# Editing a nanobody against a cupin domain

The target is an (S)-ureidoglycine aminohydrolase cupin domain-containing protein from Actinomycetes, possibly just one domain of it.

Target sequence: MPDLPRVVCADVPHLDLGAPATDALACADRELATHAGVSVGLWEAGPGVDTDIEVDELFVVLSGAGTVTFDDGSSVQLRPGALVRLHAGERTRWEITERLRKLYVA

Starting nanobody sequence: QVQLQESGGGLVQPGGSLRLSCAASGFDSSIRVSSWVRQAPGEGREWVSTIFLRDDNTYYADSVEGRFTIARDNVKNTLYLLMDSLKSDDTAVYYCARGIHGILVGNLKYWGQGTQVTVSS

A model of the two together, with the target as the first chain:
């Protein structure tokens, strides 16, 4: 059986995520691993405003800046080190001011 | 690896109905959502509907809620979009897509080639 590497990614903040989308905040996504039933990956988005409907997810912001606003009117400032929980079905509004990278577990 | 193929598009009069199908082959256990996205000529891509694969909860864009129904058949590995009360504004190429997280079109990992729906009198 092939062994899974112990190091999943040696440089999470700088890993190339590929060409960004031409819409949707110029986002890029790269799954790093599936382990113990969950996916771990990286997501990146550029400046702008867009909306989404979320899945169950935890994420930590690695770089960048912005705000995410939820249906109940609450909002979270996105800064490096912020650890945020998203619930499946939540409608969100993302306002990115500096290209933002997050590591997600979902 | 997942491959998606849409079918069921066509020309229909306003007020009419269509059923779109999306046959999937292959497998990716990390997929969490299946979605329909549409694109009218000269427009950006517009999210239409999503079904969450864990619990079959469904979500719809405001422009289609009450008129469209998303469903899936796990045995046939097929996603459906039942479109009723069609309007000229619904004219677009309809894509099925599957994703790991989120429903922004940039977060959708696998895409079909699309099927044309045209609503005109």

The site is mostly strands and is rich in acidic residues, including target D23, D29, E31, D50, D52, D56 and E57. Among them lie the target's hydrophobic and aromatic L25, W43, I53, V55 and Y104. The nanobody meets this surface with all three binding loops (CDR1, CDR2 and CDR3) and part of its framework.

Numbering is sequential along each chain rather than by an antibody scheme, and "position" always refers to the binder. Each candidate is built on and compared with the baseline, the best design so far. All structures and binding outcomes here are predictions, with no measurements behind them.

## 1. Positions 100 and 102

The first candidate changes I to L at position 100 and G to Y at position 102, both in CDR3. Predicted binding is reduced. In the baseline, I100 rests against target E31, while G102 grazes target residues 52 to 55. The candidate cannot be placed reliably, so its contacts are unknown. Tyrosine may not fit where glycine sits, but either edit could be responsible. Neither is kept.

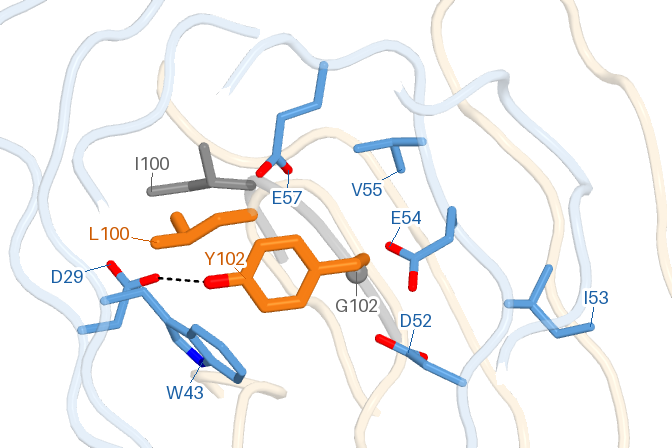
G to Y at position 102 and I to L at position 100, with old side chains gray, new ones orange and target residues, including D52 and V55, blue. The close-ups each come from a single predicted structure, whose polar contacts are dashed; a bond that most other predictions lack is treated as absent in the text.

## 2. Positions 101 and 103

Changing H to I at position 101 and I to K at position 103 is expected to hurt. In the baseline's CDR3, H101 hydrogen-bonds to target D29 and E57, and I103 lies along target D52 and I53, bonding through its backbone. No trustworthy model of the new complex emerges to explain the loss, and the starting design stays.

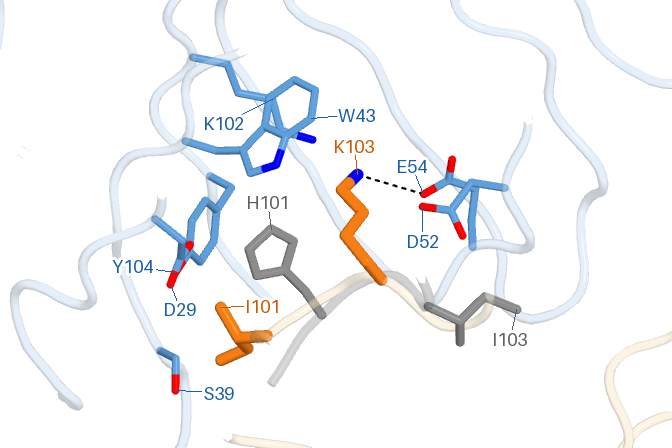
I to K at position 103 and H to I at position 101, with target D29, W43 and D52.

## 3. Position 29

With the single CDR1 edit S to F at position 29, the candidate ranks higher. Serine has no consistent partner, whereas phenylalanine leans on target T34. Covering that threonine plausibly outweighs the contacts lost between binder F52 and target G89 and between binder H101 and target W43. This becomes the baseline.

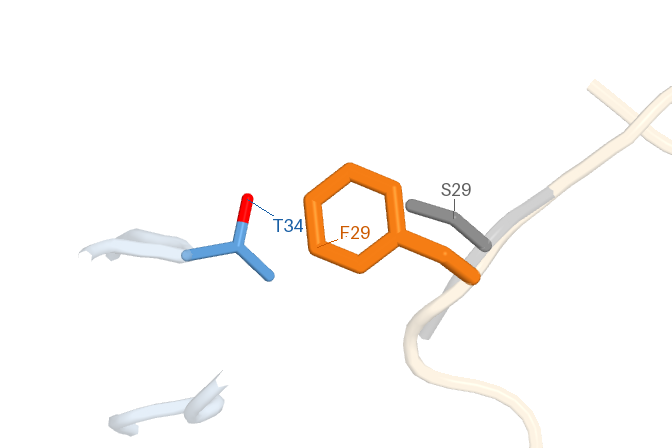
S to F at position 29, with target T34.

## 4. Positions 29 and 104

This candidate reverts F to S at position 29 and changes L to R at position 104 in CDR3. Predicted binding is improved. Leucine touches target A24 and D50; arginine forms salt bridges with target D23 and D50 and lies against L25, T51 and D52. Binder R45 loses its own bridge to D23. Since the reversion only undoes a favorable edit, arginine is the likely source of the gain. Both edits carry forward.

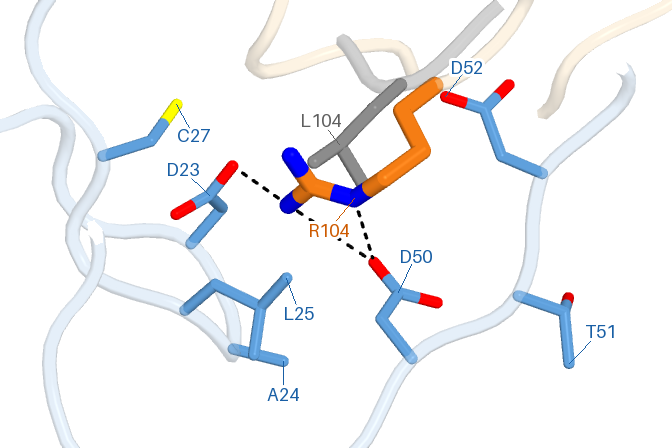
L to R at position 104, with target D23, L25 and D50.

## 5. Positions 59 and 104

Y to I at position 59 in CDR2, paired with R to V at position 104, ranks far lower. Isoleucine still touches target I53, as tyrosine does. Valine keeps the backbone hydrogen bond to target D52 but gives up both salt bridges and no longer reaches L25 or T51. Its shortness may be costly, as may the loss of the tyrosine ring. Both edits are dropped.

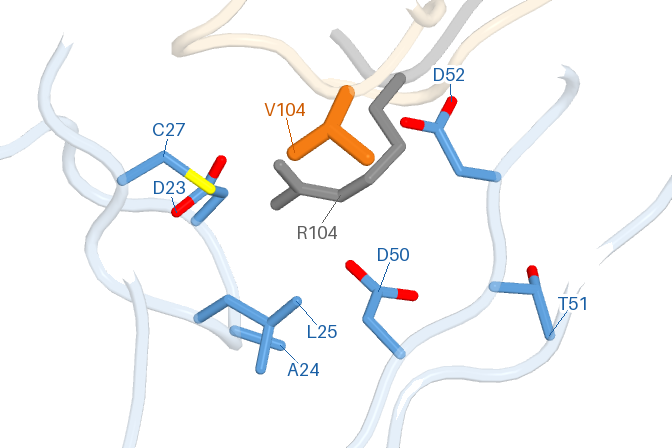
R to V at position 104, with target D23, D50 and D52.

## 6. Positions 59 and 106

Next come Y to N at position 59 and G to Q at position 106 in CDR3. Predicted binding is sharply reduced. Asparagine adds a hydrogen bond to target R91, and glutamine presses on target A21 and D23, which glycine only skims. However, binder N107 loses its hydrogen bond to target W43, and binder I103 its packing against target D52. The new contacts may come at the price of a displaced CDR3. The baseline holds.

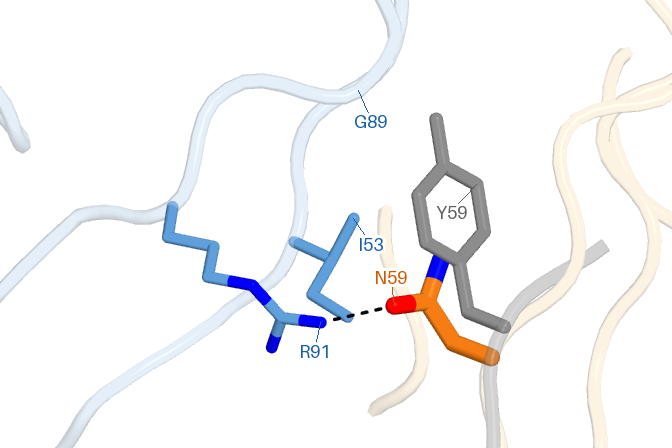
Y to N at position 59, with target I53, G89 and R91.

## 7. Positions 30 and 101

A candidate with S to Y at position 30 in CDR1 and H to K at position 101 underperforms in silico. Tyrosine trades a hydrogen bond to target E31 for contact with T34 and G37 through S39. Lysine replaces histidine's hydrogen bonds to target D29 and E57 with a salt bridge to D29. Holding a charge against target W43 and Y104 may cost more than that bridge returns, though the edits are not separated. Neither is retained.

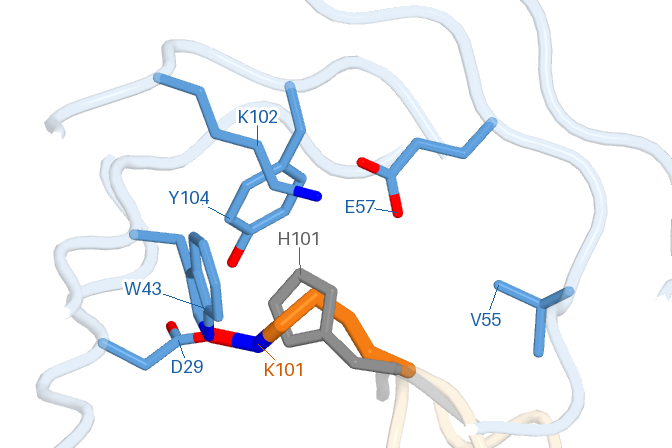
H to K at position 101, with target D29, W43, E57 and Y104.

## 8. Positions 101 and 104

Combining H to L at position 101 with R to M at position 104 outperforms the baseline in silico. Leucine gives up histidine's hydrogen bonds but stays against target W43 and Y104. Methionine loses arginine's salt bridges while still touching target D50 and D52. In the binder's framework, R45 regains its bridge to target D23, and W47 meets target I53.

Polar groups must shed water to enter an interface, so nonpolar side chains may fill these spaces more cheaply. The credit belongs to the pair, and both enter the baseline.

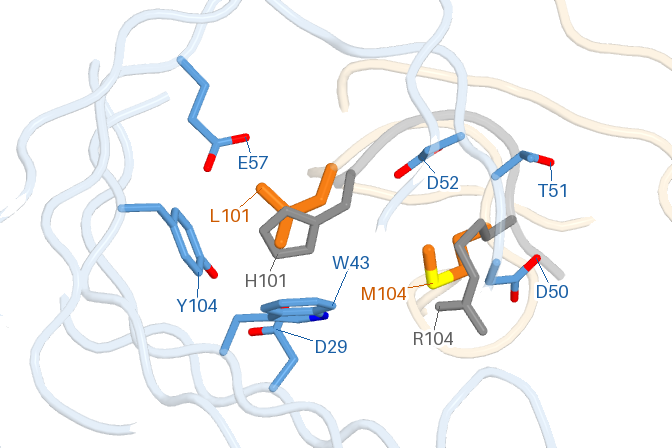
R to M at position 104 and H to L at position 101, with target W43, D50, D52 and Y104.

## 9. Positions 29 and 32

Two CDR1 edits, S to F at position 29 and R to K at position 32, are together expected to help. This time phenylalanine finds no lasting partner. Lysine keeps arginine's contact with target V55 but loses its hydrogen bond to the backbone of target A106. These contacts do not explain the gain. Both edits are adopted.

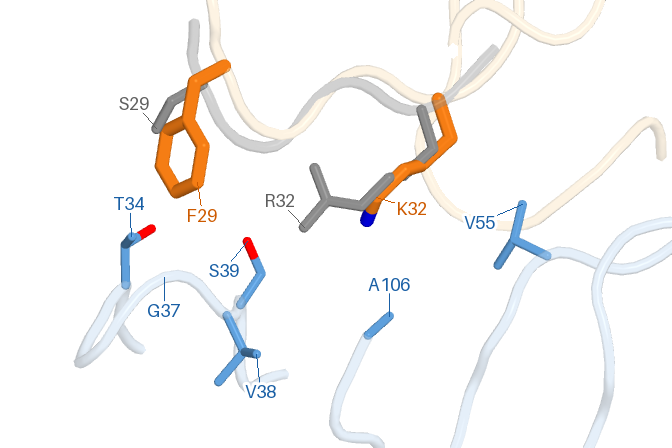
R to K at position 32 and S to F at position 29, with target T34, V55 and A106.

## 10. Positions 101 and 103

With L to Y at position 101 and I to Y at position 103, predicted binding is greatly reduced. Binder Y101 keeps leucine's aromatic neighbors, reaches target K102 and hydrogen-bonds to target E57, while Y103 repeats isoleucine's contacts. Binder K109 loses its salt bridge to target E31, and binder Y60 and D62 engage target R91. This suggests that the added bulk shifts the nanobody. The candidate is set aside.

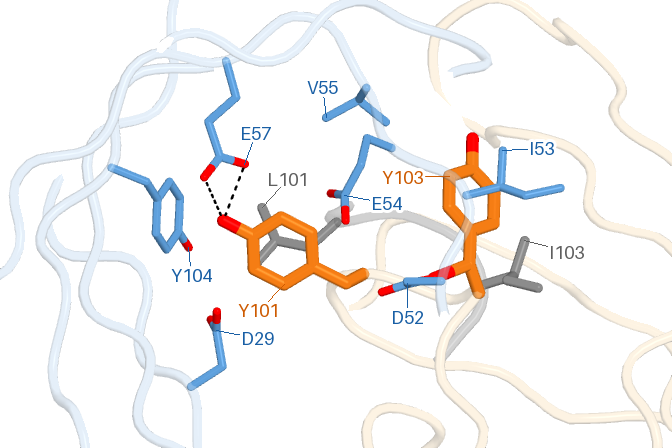
L to Y at position 101 and I to Y at position 103, with target D52, I53, E57 and Y104.

## 11. Positions 105 and 109

The CDR3 edits V to R at position 105 and K to H at position 109 give a candidate that ranks lower. Arginine, like valine, only brushes the target near D23. Histidine hydrogen-bonds to target D29 instead of forming lysine's salt bridge with E31. A mostly neutral histidine probably suits this acidic patch less well, and arginine seems to add little. The baseline is unchanged.

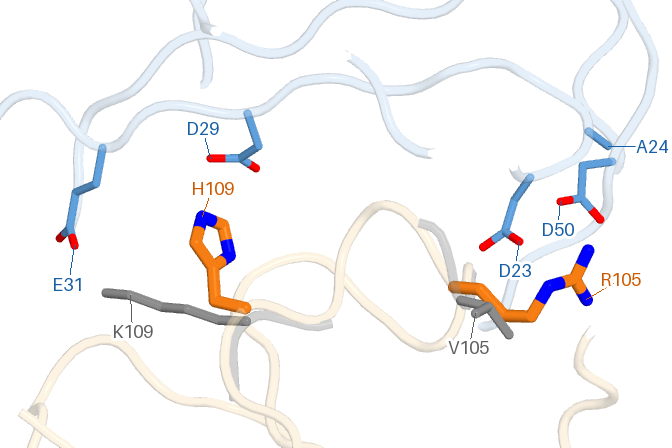
V to R at position 105 and K to H at position 109, with target D23, D29 and E31.

## 12. Positions 54 and 101

Changing R to G at position 54 in CDR2 and L to R at position 101 is expected to hurt badly. Glycine forfeits the salt bridge to target D56. The new arginine bridges to target D29 and E57, but loses leucine's contact with target W43 and approaches the positive target K102. Repulsion and the missing D56 bridge may both contribute. Neither edit survives.

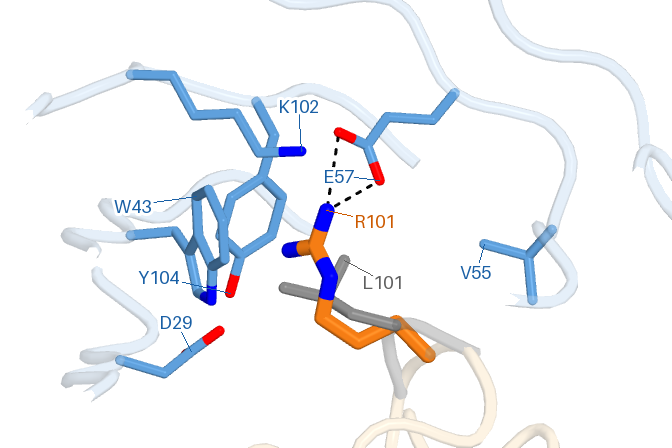
L to R at position 101, with target D29, E57 and K102.

## 13. Positions 59 and 107

This candidate carries Y to T at position 59 and N to M at position 107 in CDR3, and it ranks much lower. Threonine stays against target I53 and hydrogen-bonds to R91. Methionine touches target W43 without asparagine's hydrogen bond to it. Losing that bond, the tyrosine ring or both could explain the drop. The baseline stands.

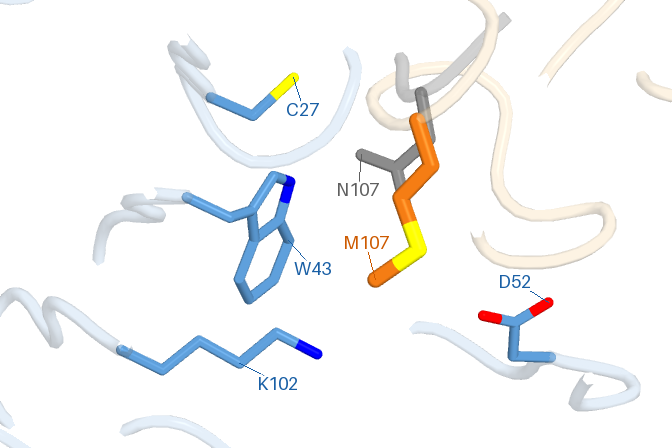
N to M at position 107, with target C27, W43 and D52.

## 14. Positions 104 and 109

M to Y at position 104, together with K to R at position 109, underperforms in silico. Tyrosine hydrogen-bonds to target D23 and the backbone of A24 and L25, but lacks methionine's contacts with target T51 and W94. Arginine keeps the bridge to target E31 and adds one to D29. The extra polar bonds may not repay the lost packing, and the edits are discarded.

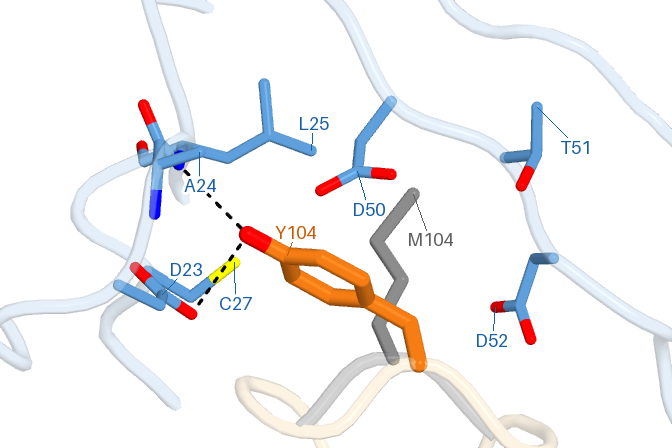
M to Y at position 104, with target D23, A24 and L25.

## 15. Positions 30 and 54

After S to H at position 30 and R to Y at position 54, predicted binding is reduced. Serine makes only glancing contact with target E31 and S39, whereas histidine settles against T34. Tyrosine finds no stable partner, so the salt bridge to target D56 goes unreplaced, which seems the likelier cause. Neither edit carries forward.

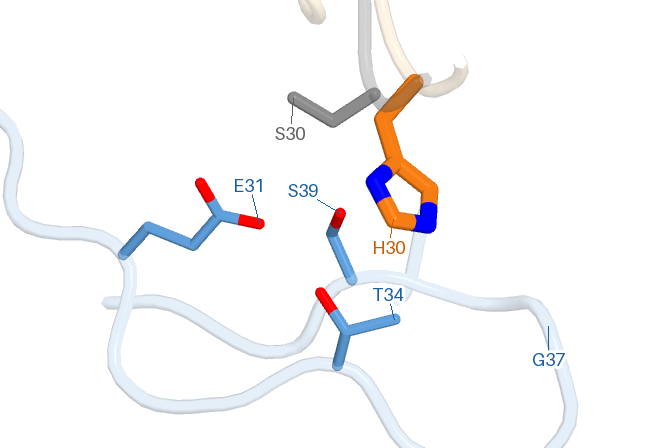
S to H at position 30, with target E31, T34 and S39.

## 16. Position 106

On its own, G to F at position 106 ranks lower. Glycine hardly meets the target, while the ring covers target A21, C27, A28 and D29. Meanwhile, binder L101 comes away from target W43, and binder M104 from target L25. The ring appears to gain its contacts by unseating its neighbors, and glycine stays.

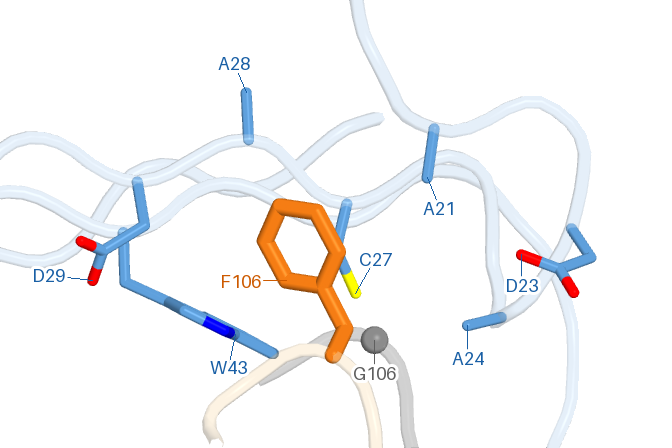
G to F at position 106, with target A21, C27, A28 and D29.

## 17. Positions 59 and 101

Here the edits are Y to M at position 59 and L to N at position 101. The candidate underperforms by a wide margin in silico. Methionine touches target G89 and R91 as well as I53. Asparagine, close to leucine in size but polar, loses contact with target W43 and Y104, and binder K109 loses its bridge to target E31. Uncovering the aromatic patch is a plausible cause, though position 59 may share the blame. The baseline remains.

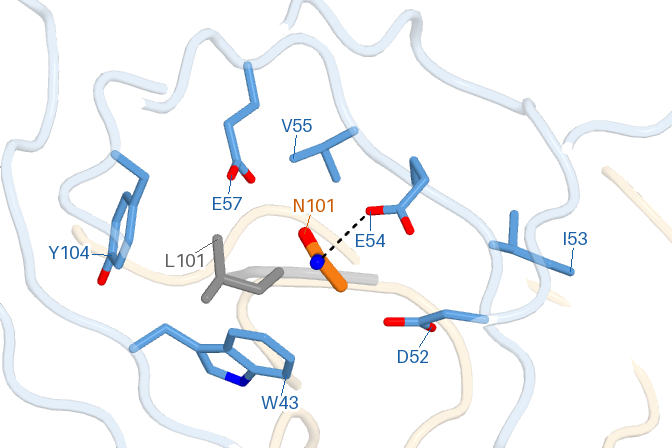
L to N at position 101, with target W43, E57 and Y104.

## 18. Positions 29 and 103

F to N at position 29, along with I to N at position 103, is expected to hurt. Neither residue at position 29 holds a target contact. Binder N103 adds hydrogen bonds to the backbone of target I53 but loses isoleucine's packing against D52. Binder L101 and M104 again part from target W43 and L25, respectively, hinting at a loosened CDR3. These edits are not kept.

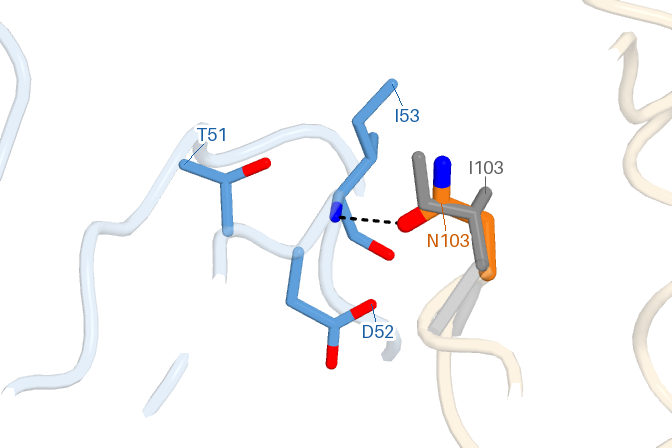
I to N at position 103, with target T51, D52 and I53.

## The resulting design

Candidate 9 is the best overall and ranks far higher than the start, with a confidently predicted interface. Its net edits are S to F at position 29, R to K at position 32, H to L at position 101 and L to M at position 104.

Final sequence: QVQLQESGGGLVQPGGSLRLSCAASGFDFSIKVSSWVRQAPGEGREWVSTIFLRDDNTYYADSVEGRFTIARDNVKNTLYLLMDSLKSDDTAVYYCARGILGIMVGNLKYWGQGTQVTVSS

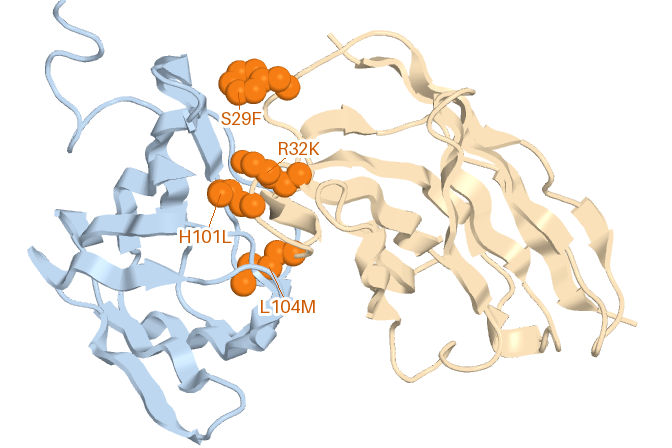
The whole final complex, with the target pale blue, the binder pale orange and side chains that differ from the start as orange spheres.

## What this target wants from a binder

Although the site is acidic, the predictions favor a largely nonpolar CDR3 center. Leucine at position 101 meets target W43 and Y104, isoleucine at position 103 lies along target D52 and I53, and a long, flexible methionine at position 104 reaches target L25, T51 and W94. The backbone at positions 103 and 104 hydrogen-bonds to target D52.

Around that center, they favor positive side chains at positions 54 and 109, paired with target D56 and E31, and asparagine at position 107, bonded to target W43. The binder's aromatic W47, F52 and Y59 gather around target I53. Every candidate replacing Y59 ranks far lower, though each carries a second edit. Binder F29 and K32 are favored together, without a clear structural reason.

The predictions argue against bulk at position 106 and, less directly because the edits come in pairs, against charged residues, asparagine or tyrosine at position 101 and against replacing isoleucine at position 103. Above all, they favor preserving the existing CDR3 packing over adding hydrogen bonds or salt bridges that disturb it.